# A nanobody against the Algoriphagus lipoprotein GldH

The target was the gliding motility-associated lipoprotein GldH from Algoriphagus.

Target sequence: MKTRNKLVIWGLLLSFGALVSCDGNRAFEEFHAFPGETWTLTDTVKFELNKEPNELGETLIGVRFNENYPFSNLYVNFWVNDSSGNVLETKLLNIPLFDSKSGKPIGKGFGDTFTKFDTLRFPLNEKGRSITILQYMRKEEVEGIEAIGIKILKK

Starting nanobody, numbered sequentially: QVQLVESGGGLVQAGDSLTLSCAASGRNFILITMGWFRQHPGKEREFVASIKVRTGKTYYADSVKGRFTISRDDVKNMVYLQMNSLKPEDTAVYYCAARVINRNGSTSSTDIYWGQGTQVTVSS

Co-folded model of the target and the binder:
């Protein structure tokens, strides 16, 4: 009787302990998926923040990509906007997706698809309320990018 | 939240076949990919097979191509791994995995969700 209860308790603990998604440390996470796994020059992505930046920790940009992506890096323009839509900051981000020496994809893999998070090396402007991202590969269509996202940690 | 439950593991002889099953359940999620990983003792989990929900496209690790087949029951949110011509090297804990979009708000994750695992042991 007690041994069976311990097994149930251990099973439940293992179930809770096996949660590989670390929801507890994130304050915000959204991804935008691109139709046809192709990011066009006009497909501007916007994320509305749910809290003020001074209540938030580190910001990470996430890229979900597949092995059809023909380049080693992804360049994106990154804007921080205030509540009225005024641009507060503009950054050009360089996101390595494939290791330049081995040619292997960087990030966690699931089939032919990989997800990579890069930490932004700058804080968000305290008046920032939204983030806008657009590919800057100088191509009308960029194949092999499945989604772009923002993850912001607590603190 | 999605919950993944595996079944069908066990002890078999080299050359035998085995079918693993995984059920995805819960509310407020959209499945994007379902698949299988395995973990050998003292090693990290490695990819085995996956199927994309929208297109049905499948992917296999080189070590299992031609021997393993992944399939899905769209109606029941079930994924199956048919493992043929099993080798002792296939001995591992097999984990069902899913990539989802949660519908519950701005804190949703697109990370991989994992089942509890089921042991597969292939003896010589």

Nothing was measured at the bench; all structures and effects on binding are a model's predictions.

## CDR2 and the CDR3 loop

The first candidate, K52Y with Y59H, was predicted to be harmful. In the nanobody's CDR2, Lys52 had formed salt bridges with target Glu37, Asp112 and Glu146, while Tyr59 lay against target Gly111 and hydrogen-bonded to Asp112. The candidate could not be placed reliably, plausibly because a neutral tyrosine cannot balance that acidic cluster.

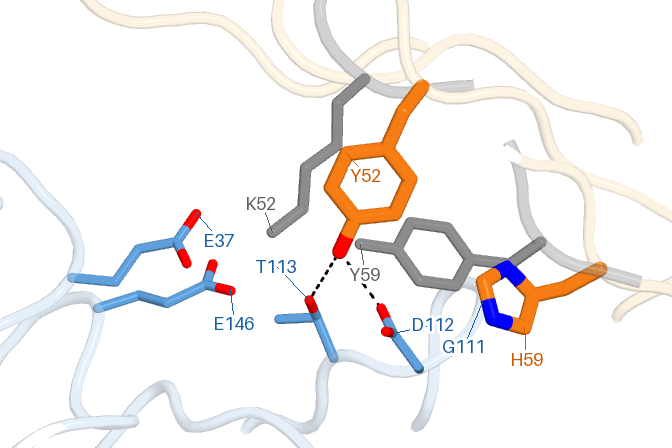
K52Y and Y59H, with old side chains in gray, new ones in orange, and target Glu37, Asp112 and Glu146 in blue. Each close-up shows one of several predicted models, with close polar atoms joined by dashes; the discussion ignores those that don't recur across predictions.

S109I and T110D, in CDR3, were expected to enhance affinity and entered the running best. Ser109 had only grazed the target. In a shifted pose, Ile109 packed against target Phe31, Val63, Phe117 and their neighbours, suggesting useful hydrophobic burial. Asp110 traded threonine's contacts with target Glu29 and Phe31 for Thr115 and Phe117.

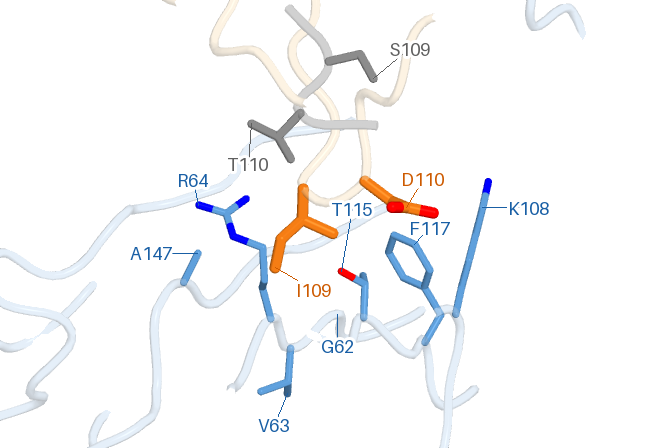
S109I and T110D near target Val63, Arg64 and Phe117, with the old binder superposed on the new pose.

With K52R, N104K, S106G and S108T, the nanobody was more likely to bind, by the model, and all four were kept. Arg52 preserved the salt bridges and added a hydrogen bond to target Thr113. Thr108 paired backbones with target Ala33, while Lys104 and Gly106 made no lasting contact. As the pose moved, binder Arg99 formed a salt bridge with target Glu146 and Ile109 shifted toward target Glu30. No single substitution could be credited.

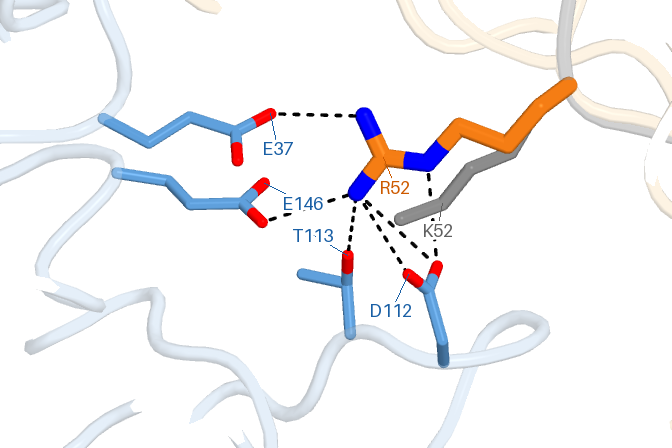
K52R among target Glu37, Asp112, Thr113 and Glu146, with the old binder superposed on the new pose.

## Around target Phe110

S50R was expected to reduce affinity sharply. Like the CDR2 serine it replaced, Arg50 touched target Phe110, and it added a salt bridge with Asp112. However, the pose moved and binder Arg99 lost its packing against target Arg64. Bulk here probably cost more than the charge pair returned.

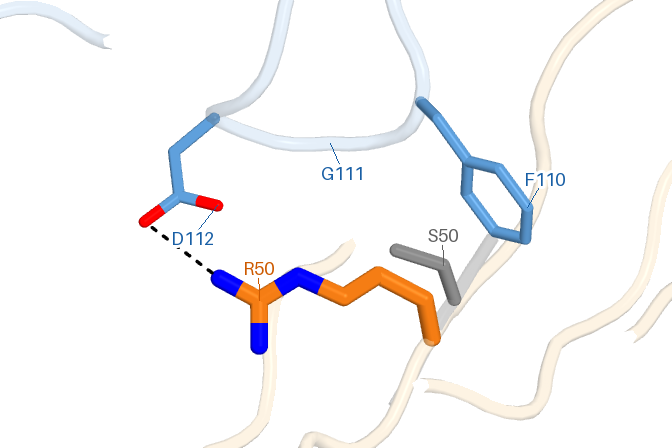
S50R beside target Phe110, Gly111 and Asp112.

The model predicted N102Y to be helpful, and it joined the running best. Neither side chain at this CDR3 position held a contact with the target, so any benefit was presumably indirect. In the adjusted pose, binder Arg99 hydrogen-bonded to target Thr113 and binder Thr107 met target His32, while Arg99 and Asp110 stopped packing on target Arg64.

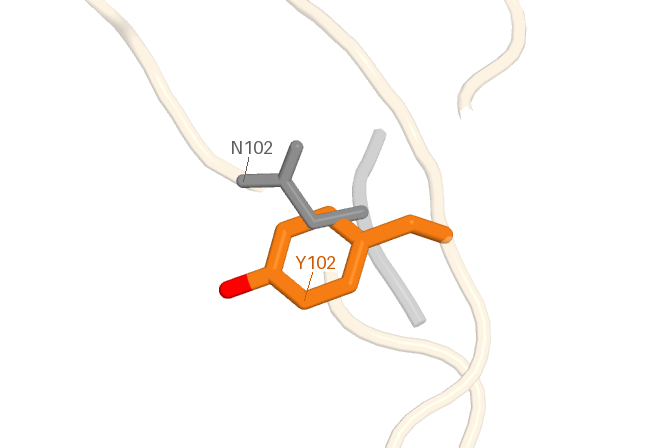
N102Y, with no target residue near enough to draw.

G35R with T108S left the nanobody much less likely to bind, by the model. Gly35 in CDR1 had just brushed target Phe110, and Thr108 had paired with the backbone of target Ala33. No dependable pose emerged. Serine can make the same backbone bond, so crowding by arginine seemed the likelier cause.

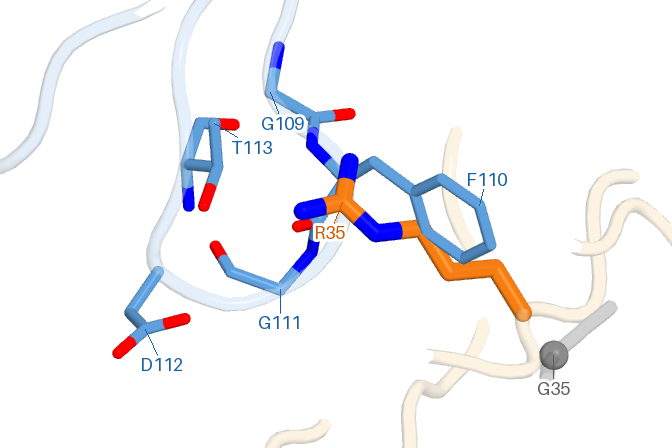
G35R near target Phe110 and Gly111, superposed on the earlier pose.

S50Y was predicted to be very harmful. The tyrosine reached target Phe110 and Gly111, but binder Ala97 and Arg99 lost their hold on Phe110. As with arginine, a large side chain at 50 apparently disturbed the existing fit.

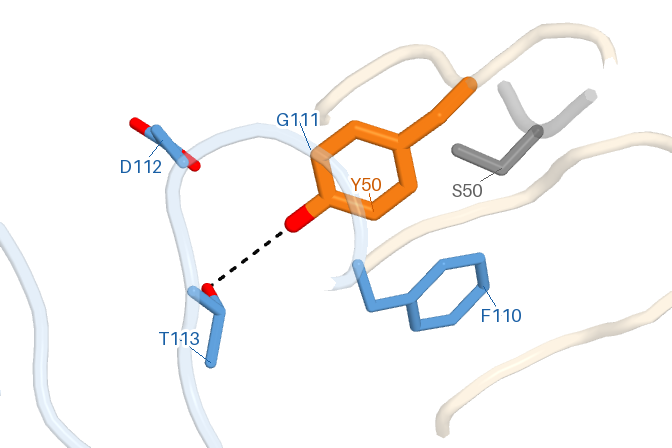
S50Y against target Phe110 and Gly111.

For S50K, R52L, I101N and T108I together, a large drop in affinity was expected. Lys50 gained a salt bridge with target Asp112, but Leu52 surrendered all of arginine's contacts, and binder Arg99 left target Phe110 and Thr113. Position 101 remained marginal, and Ile108 added packing on target Ala33. A charge at 50 seemed a poor replacement for one at 52.

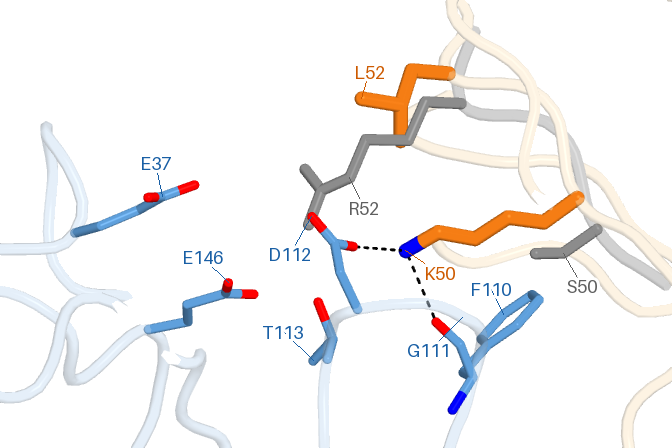
S50K and R52L with target Glu37, Phe110, Asp112 and Glu146.

The CDR3 set R99Y, I101L, T107R and I112L was also predicted to be strongly harmful. Arg99 had linked target Phe110, Thr113 and Glu146, Ile112 had packed on target Arg64 and Phe110, and Thr107 on target His32; Ile101 had contributed little contact. The model found no convincing pose. Losing Arg99 was a plausible cause, though not an isolated one.

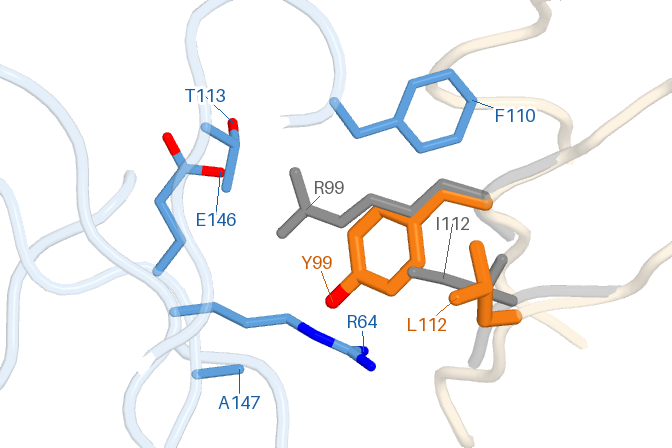
R99Y and I112L near target Arg64, Phe110 and Glu146, superposed on the earlier pose.

Combining G35H, Y59I, T107V and T108I made binding far less likely, by the model. His35 packed on target Phe110, but binder Thr33, Phe47 and Ser50 all lost that ring, again suggesting crowding. Ile59 could not make tyrosine's hydrogen bond to target Asp112. Val107 stayed on target His32, and Ile108's added packing on target Ala33 and Pro35 did not compensate.

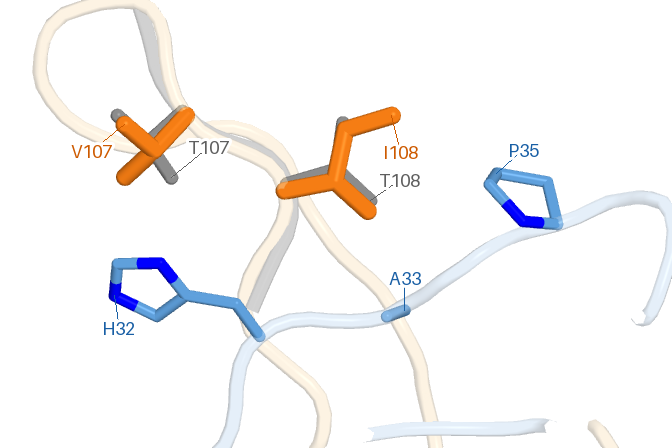
T108I and T107V along target His32, Ala33 and Pro35.

## CDR3 along the target's strands

D111K was expected to enhance affinity and was carried forward. The pose shifted, but aspartate and lysine alike only skimmed target Arg64, so the contacts did not explain the gain.

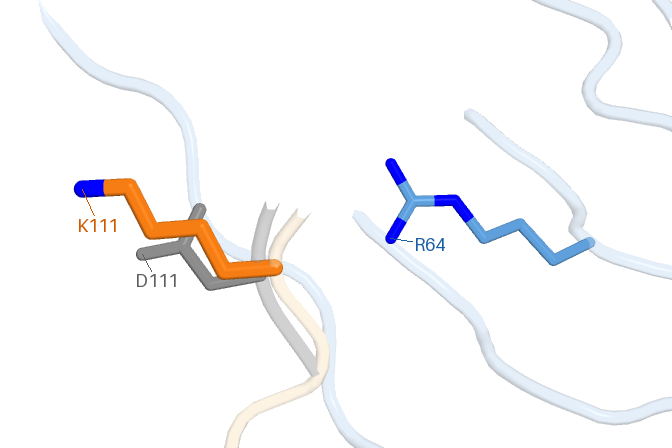
D111K near target Arg64.

The neighbouring substitution D110R was predicted to do severe harm. In the running best, binder Asp110 now paired backbones with target Phe31, packed on Phe31, Ala33 and Ala147, and formed a salt bridge with Arg64. The arginine candidate had no trustworthy pose, probably because it set a bulky positive group near another.

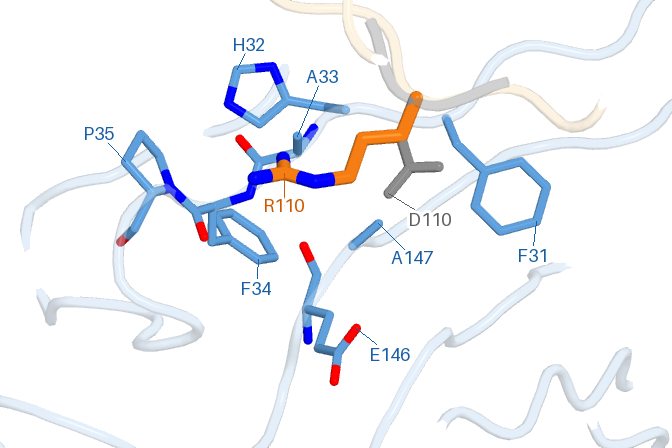
D110R near target Phe31, Ala33 and Ala147, superposed on the earlier pose.

K104V, T108L, I109H and D110V were together expected to reduce affinity greatly. Val104 lost the salt bridge that Lys104 had by then formed with target Glu30. Val110 kept only packing on target Ala33, giving up the Arg64 salt bridge and the Phe31 backbone pairing. Leu108 reached target Pro35 and His109 hydrogen-bonded to the Phe31 backbone, apparently too little in exchange.

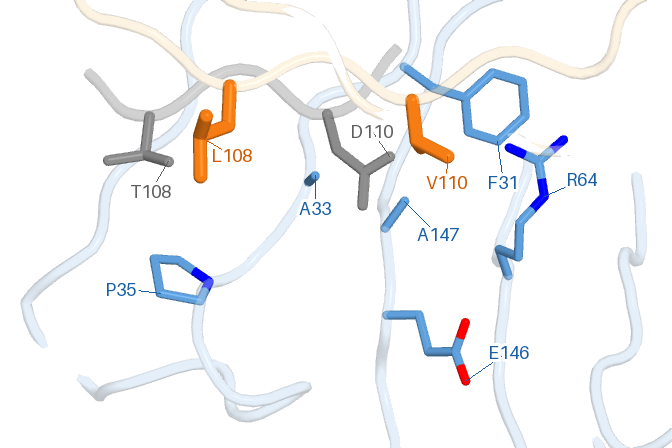
D110V and T108L with target Phe31, Ala33, Pro35 and Arg64.

By the model, I109V with D110Y was much less likely to bind. Tyr110 retained the backbone bond to target Phe31 and packed on Arg64, but could not pair with its charge. Val109 lost the packing on target Glu30, and binder Thr107 and Thr108 loosened against the same strand.

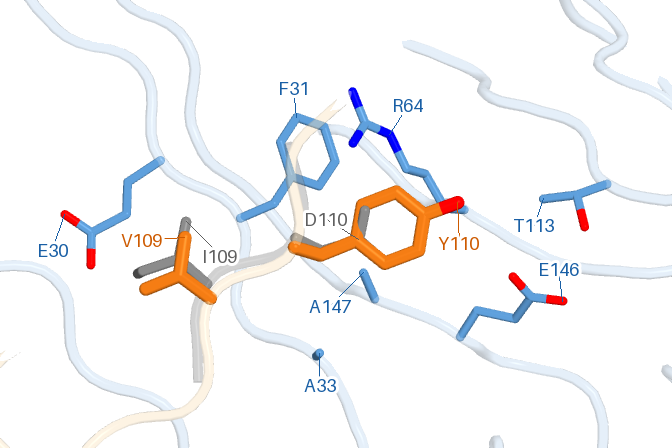
D110Y and I109V with target Glu30, Phe31 and Arg64.

T108V was predicted to be harmless but no better, so threonine stayed. Valine, similar in shape, kept both the backbone bond and the packing with target Ala33, suggesting that the hydroxyl mattered little.

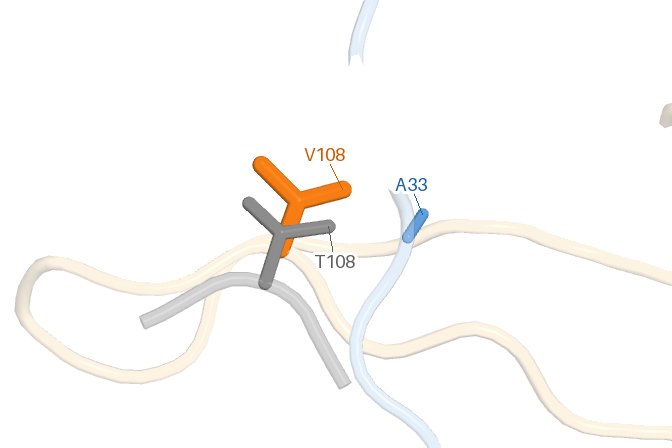
T108V beside target Ala33.

Y59G, I101V, D110T and K111E were expected to reduce affinity substantially. Gly59 abandoned target Gly111 and Asp112, and Thr110 kept its pairing with target Phe31 but lost Arg64. Val101 and Glu111 made little or no contact. Binder Lys57 found a salt bridge with target Asp112, while binder Arg99 slipped off Phe110.

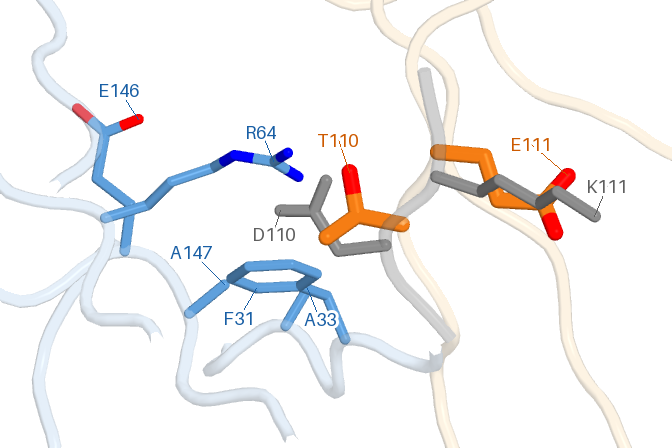
D110T and K111E with target Phe31, Ala33 and Arg64.

## What GldH wants from a binder

The best design overall carried K52R, N102Y, N104K, S106G, S108T, S109I, T110D and D111K. It had a confidently modelled interface and was predicted to be far more likely to bind than the start.

Its sequence: QVQLVESGGGLVQAGDSLTLSCAASGRNFILITMGWFRQHPGKEREFVASIRVRTGKTYYADSVKGRFTISRDDVKNMVYLQMNSLKPEDTAVYYCAARVIYRKGGTTIDKIYWGQGTQVTVSS

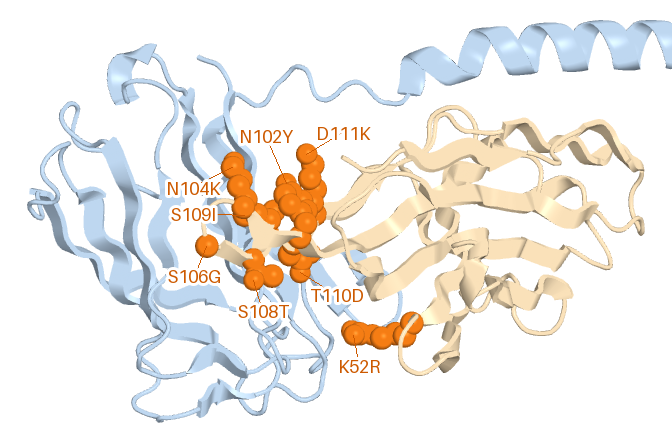
The whole complex, target in pale blue and binder in pale orange, with substituted side chains as orange spheres.

The predictions favor enclosing target Phe110 with binder Thr33, Phe37, Phe47, Ser50, Ala97, Arg99 and Ile112, and keeping positions 35 and 50 small. They favor positive side chains at binder 52 and 99, facing the target's acidic cluster, and tyrosine at 59 against target Gly111 and Asp112, although these positions were only changed alongside others.

In CDR3, they favor backbone pairing with target Phe31 and Ala33, threonine or valine at 108, and aspartate at 110 opposite target Arg64. Ile109 and Lys104 met target Glu30 but were never tested alone, while Tyr102 and Lys111 were predicted to help for reasons the contacts left unclear. The changes to avoid, by the model, are adding bulk around Phe110, even for a new salt bridge, and removing the charge at binder 52, 99 or 110.